Interviewer: What is the target, and where is the site?

Designer: It is a DUF982 domain-containing protein from an unclassified Mesorhizobium. The site spans helices and neighbouring loops, with both hydrophobic and charged side chains. The binder is a nanobody.

Interviewer: The target sequence is: MALRWFNPPVPIKTERPGIIRNVNNAETAGEELMKWTKRGPWWDLAVRVCMAVIFDEMEPEEARKAFLAAAKEEGTLVPQ

The starting nanobody is: QVQLVESGGGMVQPGGSLRLSCAASGFTFSKTLDAWVRRAPGKGPEWVSTIFTFNGFTYYADSVKGRFTISRDNAKNTLYLQMNSLKPEDTALYYCARVRLGLDISSEDDNTYWGQGTQVTVSS

Here is the predicted structure of the unmutated complex.
Amino acid sequence: MALRWFNPPVPIKTERPGIIRNVNNAETAGEELMKWTKRGPWWDLAVRVCMAVIFDEMEPEEARKAFLAAAKEEGTLVPQ
Amino acid sequence: QVQLVESGGGMVQPGGSLRLSCAASGFTFSKTLDAWVRRAPGKGPEWVSTIFTFNGFTYYADSVKGRFTISRDNAKNTLYLQMNSLKPEDTALYYCARVRLGLDISSEDDNTYWGQGTQVTVSS
Repeated sequence: MALRWFNPPVPIKTERPGIIRNVNNAETAGEELMKWTKRGPWWDLAVRVCMAVIFDEMEPEEARKAFLAAAKEEGTLVPQ
Repeated sequence: QVQLVESGGGMVQPGGSLRLSCAASGFTFSKTLDAWVRRAPGKGPEWVSTIFTFNGFTYYADSVKGRFTISRDNAKNTLYLQMNSLKPEDTALYYCARVRLGLDISSEDDNTYWGQGTQVTVSS
């Protein structure tokens, strides 16, 4: 397994209205972050954490937490 | 088949500069990130810097911010790390890495490709 998986996934809105993407790994989280427009402190932290996880310096759960906070900041997080 | 080859390492005194290169060959992916990772003696890997190849955004570990600059020459498929104001703490084996992004990746394939490393030694 090459991907840095985390559980539960973080559900986000997509470019297509009504379509939800369940993000479950640091690589995909990093790709999604690069699409976003509100680049505040939670976005910056999430990028740094995802990089650290991808390079095995942090546990994948840390990427999940940071990405969830950045998704709230961007306004793209789907309520659970 | 992707191959990454680092060069430009060597011995330098504190305060000196070096420029590392990473030449890539093989398949080109539409979206990647390229990174420098280092391993100091007796330590695990430490992420140093990243550049996203599709939008050019760059990121740095706090320990190197302001001293190191990552860049990429897309025409040469080559990644660079300019290292200024080098400190003994920067002594390490430096690897380049390429991480495949996007929805076309397989859970059975490696999505991270590594070079063999180039040694940087900062010592009086």

How should I read the results?

Designer: Every structure and binding outcome here is a prediction, with nothing measured. Residues are numbered sequentially along each chain, without an antibody scheme. Each variant is compared with the template, meaning the best design so far.

Interviewer: What happens with methionine in place of Phe52, in the binder's CDR2?

Designer: Computed binding goes down sharply. Phe52 rests against the target's Met34 and Met51, whereas the variant cannot be placed reliably. Methionine is also hydrophobic, so the ring's flat, rigid shape probably matters.

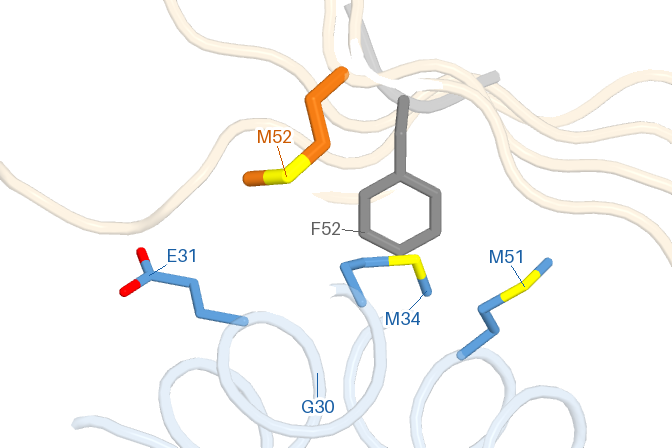
Methionine in place of Phe52, with the old side chain gray, the new one orange, and target Gly30, Glu31, Met34 and Met51 blue. Throughout, dashed lines are the polar contacts of just the one model drawn; the description keeps to bonds found in a majority of the models.

Interviewer: And lysine in place of Leu33, in CDR1?

Designer: That is predicted to be very damaging. Leu33 meets the target's Met51 and Phe55, and with lysine no dependable arrangement emerges. Burying a charge against those nonpolar side chains is likely costly.

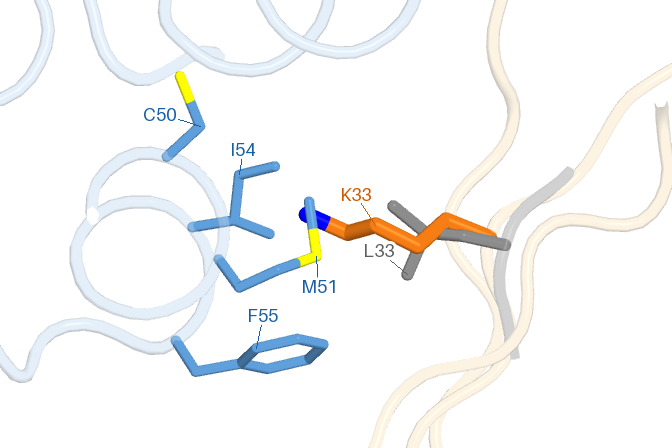
Lysine in place of Leu33, overlaid on the template's pose near target Met51, Ile54 and Phe55.

Interviewer: What about isoleucine in place of Ser107, in CDR3?

Designer: Computed binding goes down. Ser107 only grazes the target's Met1 and Trp5, and the variant's placement is uncertain. Such light contacts do not explain the drop.

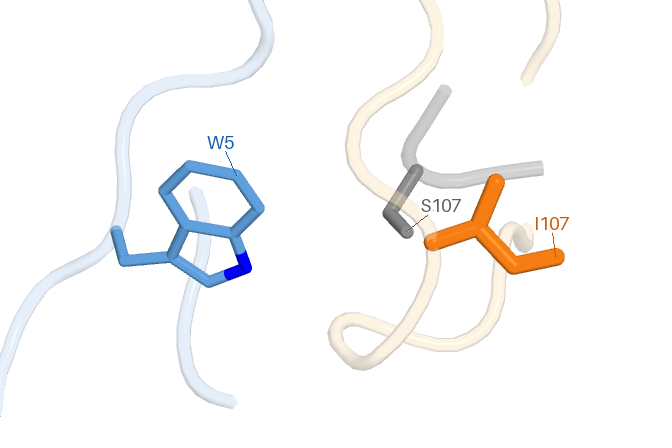
Isoleucine in place of Ser107, beside target Trp5.

Interviewer: How does isoleucine in place of Asn111 fare in the same loop?

Designer: It is computed to be strongly unfavorable. Asn111 lies against the target's Leu3, which might seem a good partner for isoleucine, yet the complex becomes unreliable. Asparagine's polar amide or its backbone preferences may be needed here.

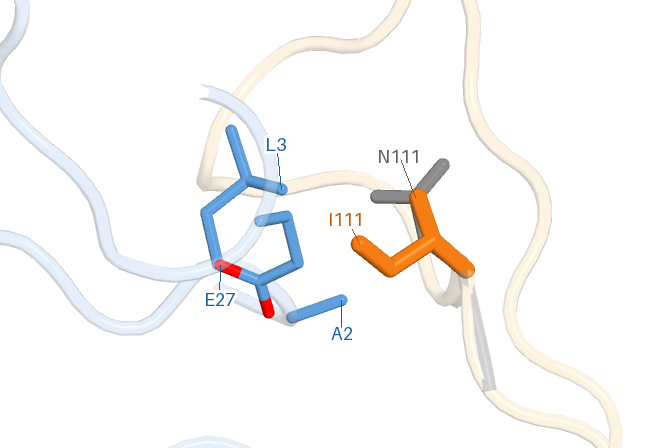
Isoleucine in place of Asn111, overlaid on the template's pose near target Ala2, Leu3 and Glu27.

Interviewer: And tyrosine in place of Leu101, also in CDR3?

Designer: The change is predicted to be damaging. Leu101 leans on the target's Glu27, while tyrosine's contacts cannot be assigned with confidence. The longer, stiffer side chain may fit poorly beside that helix.

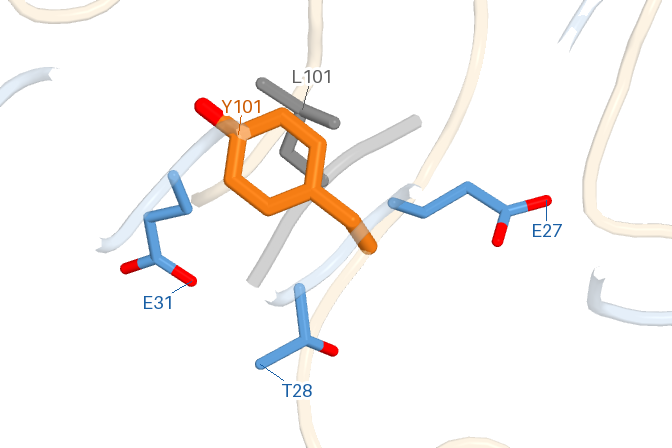
Tyrosine in place of Leu101, near target Glu27, Thr28 and Glu31.

Interviewer: Suppose the binder has lysine in place of Leu33 and tryptophan in place of Leu101.

Designer: Computed binding goes down steeply. The leucines touch the target's Met51, Phe55 and Glu27, and the variant has no trustworthy placement. Lysine alone already causes a large predicted loss, so this says little about tryptophan.

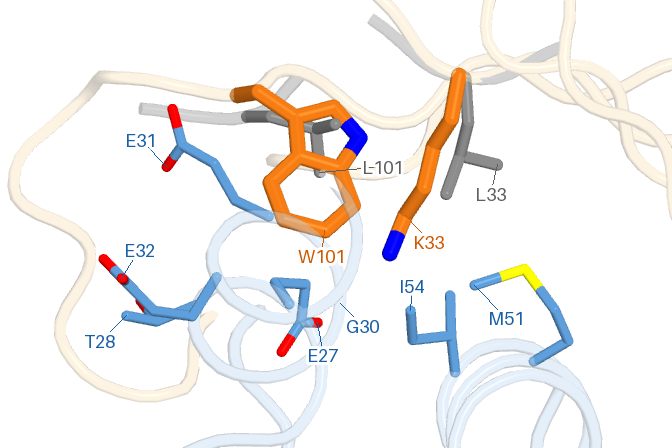
Lysine in place of Leu33 and tryptophan in place of Leu101, overlaid on the template's pose near target Glu27, Glu31, Met51 and Ile54.

Interviewer: What does isoleucine in place of Val99 do in CDR3?

Designer: It is predicted to be highly damaging. Val99 nestles against the target's Ile54 and Phe55, and with isoleucine the docking is unresolved. The difference is one methylene group, which suggests there is little spare room.

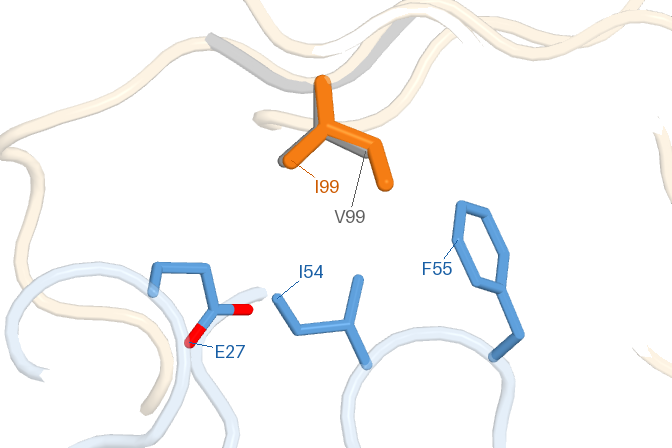
Isoleucine in place of Val99, overlaid on the template's pose near target Glu27, Ile54 and Phe55.

Interviewer: And tryptophan in place of Ile105, further along CDR3?

Designer: Computed binding goes up, and this variant becomes the template. Ile105 touches the target's Leu3, but tryptophan has no lasting partner. Elsewhere, binder Phe52 gains contact with target Gly30, and binder Phe54 shifts from target Met34 to Glu31. The benefit may be indirect, through loop shape or seating, but the contacts leave the cause open.

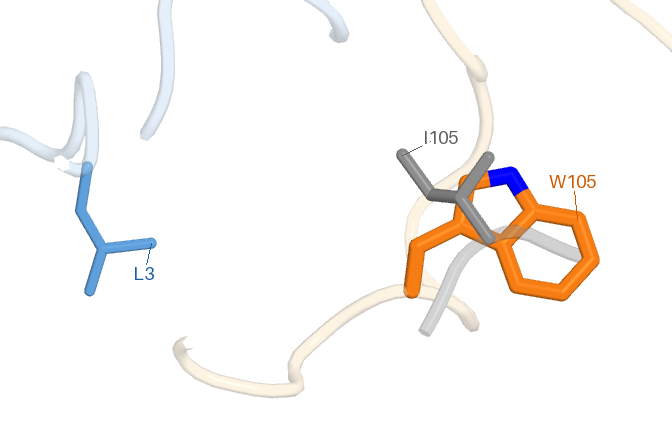
Tryptophan in place of Ile105, with target Leu3.

Interviewer: What about serine in place of Gly102 with asparagine in place of Leu103, both in CDR3?

Designer: The pair is computed to be very unfavorable. Gly102 makes a backbone hydrogen bond to the target's Glu31, while Leu103 has no consistent contact. The variant cannot be positioned reliably. Glycine may allow a backbone shape that supports the bond, though neither change is isolated.

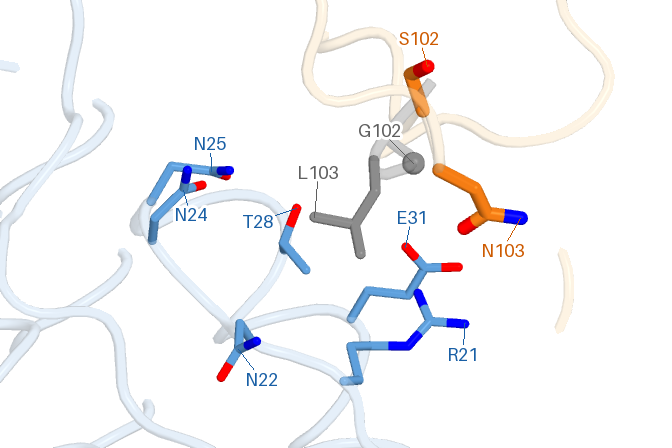
Serine in place of Gly102 and asparagine in place of Leu103, overlaid on the template's pose near target Asn24, Asn25, Thr28 and Glu31.

Interviewer: And leucine in place of Thr112, near the end of CDR3?

Designer: Computed binding goes down a long way. Thr112 forms a hydrogen bond with the target's Arg4, and the leucine variant has no clear placement. Leucine lacks a hydroxyl, so losing that polar link is a plausible cause.

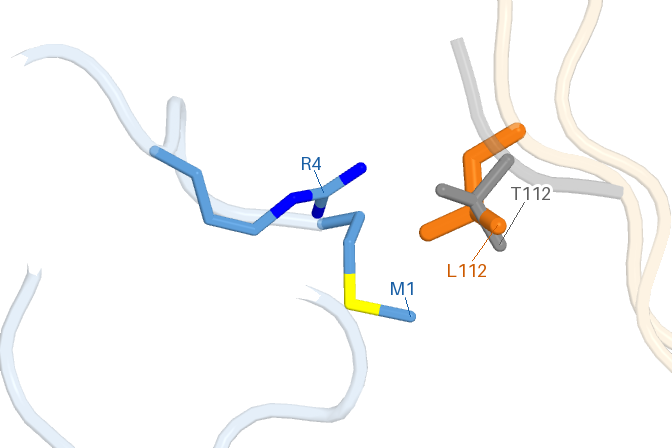
Leucine in place of Thr112, overlaid on the template's pose near target Met1 and Arg4.

Interviewer: How does the binder fare with tyrosine in place of Leu101 plus serine in place of Asp110?

Designer: Together they are predicted to be severely damaging. In this template Leu101 touches the target's Glu27 and Glu31, and Asp110 touches its Met1. The new contacts are uncertain. Tyrosine is unfavorable alone on the earlier template, so it probably contributes, but serine's share is unknown.

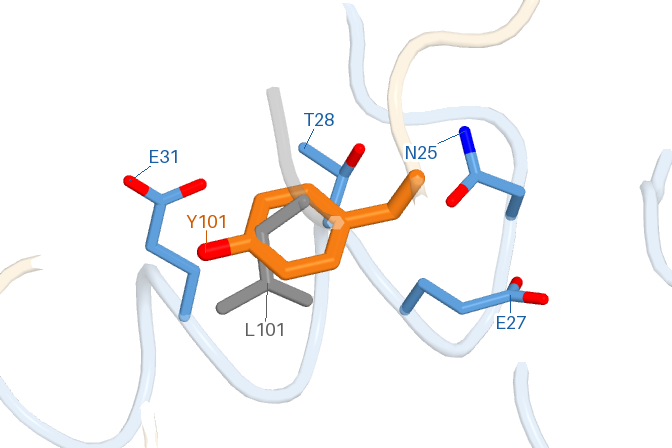
Tyrosine in place of Leu101, near target Asn25, Glu27, Thr28 and Glu31.

Interviewer: In CDR2, what about isoleucine in place of Thr50?

Designer: That is computed to be strongly unfavorable. Thr50 sits against the target's Met51, and isoleucine leaves the binder without a convincing position. A more hydrophobic side chain could suit methionine, but the added bulk may crowd it.

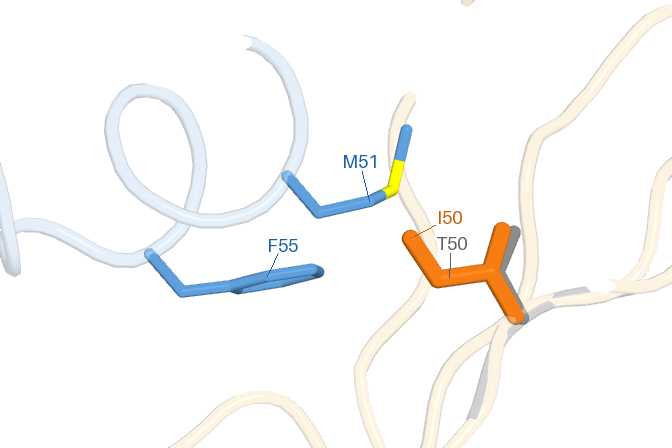
Isoleucine in place of Thr50, overlaid on the template's pose near target Met51 and Phe55.

Interviewer: And aspartate in place of Tyr59, also in CDR2?

Designer: Computed binding goes down sharply. Tyr59 hydrogen-bonds to the target's Asp44 and lies along its Val47 and Arg48. The variant's arrangement is unclear. Aspartate probably covers too little of that surface and may be repelled by target Asp44.

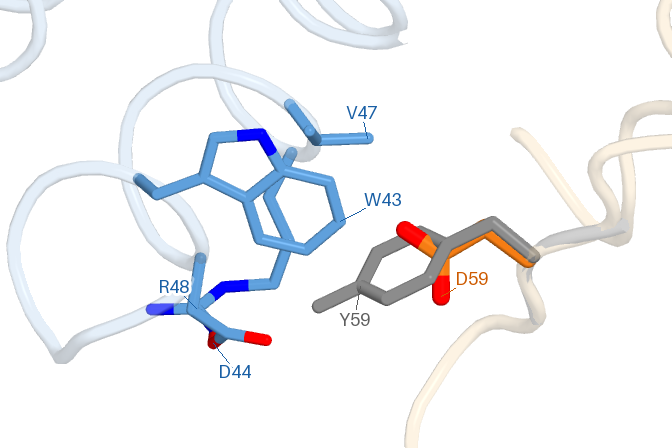
Aspartate in place of Tyr59, overlaid on the template's pose near target Trp43, Asp44, Val47 and Arg48.

Interviewer: What happens with phenylalanine in place of the binder's Leu33?

Designer: It is predicted to be very damaging. Leu33 contacts the target's Met51 in this template, and phenylalanine yields no dependable complex. Taken with the lysine result, this suggests the position needs both nonpolar character and roughly leucine's shape.

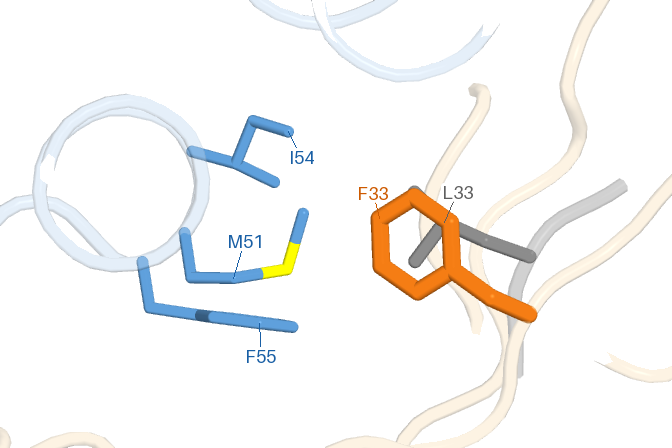
Phenylalanine in place of Leu33, near target Met51, Ile54 and Phe55.

Interviewer: And glutamate in place of Phe57, in CDR2?

Designer: That is predicted to be advantageous, and it joins Trp105 in the template. Phe57 lies against the target's Met34 and Arg39, whereas glutamate forms a salt bridge with that arginine. Charge pairing probably suits this spot better than a ring does.

Other contacts shift too. Binder Pro45 reaches target Asp56, binder Trp47 reaches target Arg48, and binder Phe54 returns from target Glu31 to Met34. Binder Phe52 loses target Gly30, and binder Tyr59 loses its hydrogen bond to target Asp44, so that bond appears dispensable.

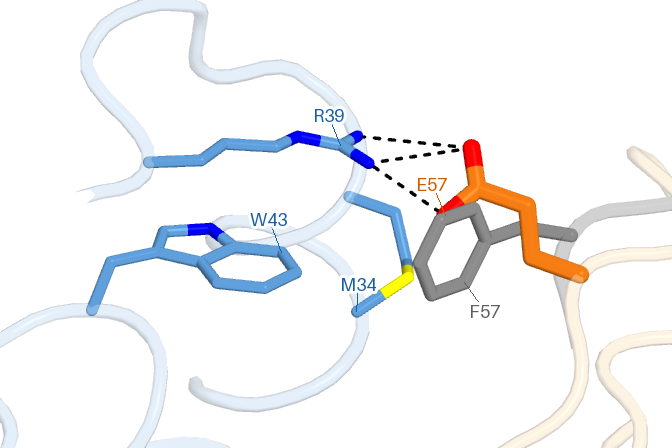
Glutamate in place of Phe57, near target Met34, Arg39 and Trp43.

Interviewer: What about glutamate in place of Ser106, in CDR3?

Designer: It is predicted to be tolerated, with binding about the same, so the template keeps serine. Neither side chain holds a contact with the target, which may explain the indifference. Binder Asn111 gains contact with target Leu3, to no clear benefit.

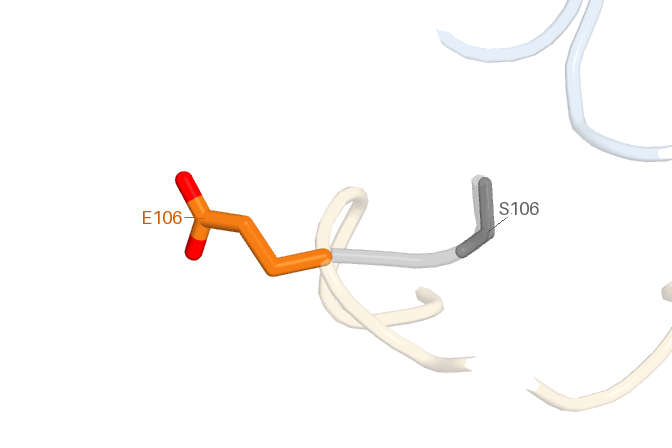
Glutamate in place of Ser106, with the template overlaid on the variant's pose and no target residue close enough to draw.

Interviewer: And aspartate in place of Trp105 with glycine in place of Asp109, in the same loop?

Designer: Computed binding goes up, and both changes are kept. Neither old residue has a persistent target contact. Asp105 now rests against the target's Trp5, and Gly109 just brushes its Met1. Binder Val99 gains contact with target Ile54, as do binder Leu103 and Asn111 with target Leu3. The loop may settle more closely, but neither change can be credited alone.

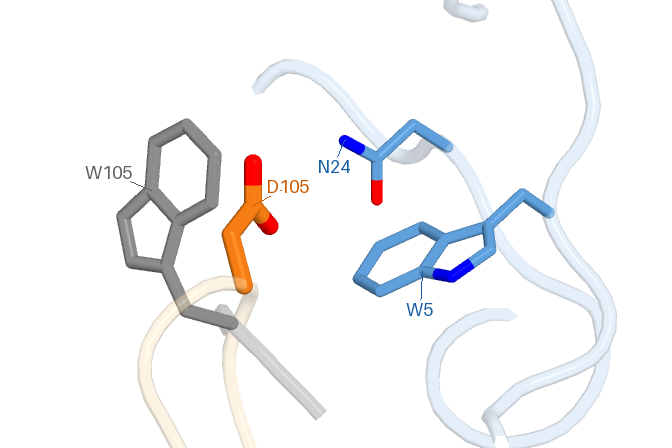
Aspartate in place of Trp105, near target Trp5 and Asn24.

Interviewer: Which design is best overall?

Designer: The nanobody carrying Glu57, Asp105 and Gly109, whose predicted binding is far better than the start's and whose interface is modelled with confidence. Its sequence is: QVQLVESGGGMVQPGGSLRLSCAASGFTFSKTLDAWVRRAPGKGPEWVSTIFTFNGETYYADSVKGRFTISRDNAKNTLYLQMNSLKPEDTALYYCARVRLGLDDSSEGDNTYWGQGTQVTVSS

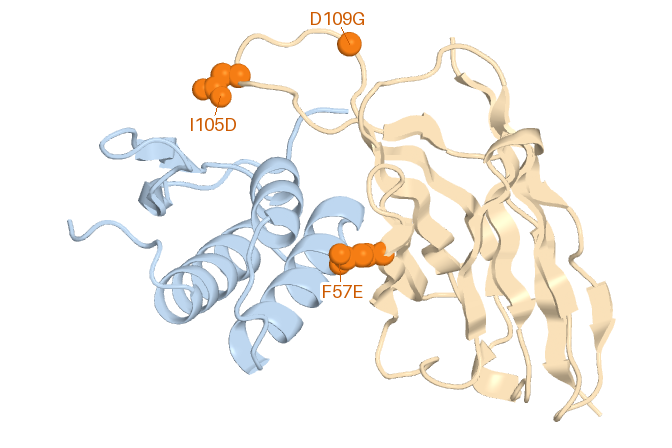
The final complex, with the target pale blue, the binder pale orange, and side chains that differ from the start as orange spheres.

Interviewer: So what does this target want from a binder?

Designer: The predictions favor a closely fitted, largely nonpolar surface over the target's Met51, Ile54 and Phe55. The binder supplies Leu33, Thr50 and Val99, supported by Ala35, Ala97 and framework Val37, Trp47 and Trp114, though those supporting positions are untested. They also favor aromatic rings at binder positions 52 and 59, facing the target's Met34, Trp43 and Val47.

Around that core, they favor polar partners, most clearly binder Glu57 opposite target Arg39. Binder Lys31 and the Gly102 backbone engage target Glu31. In the final model, binder Asp110 and Asn111 hydrogen-bond to the backbone of target Met1, and Asn111 also bonds to target Glu27. Binder positions 105, 106 and 109 appear more adaptable, with Asp105 and Gly109 favored as a pair.

In the binder, the predictions argue against extra bulk at 33, 50 or 99, lysine at 33, losing the rings at 52 or 59, tyrosine at 101, and hydrophobic replacements for Ser107, Asn111 or Thr112. They favor matching size in the core and matching polarity around it.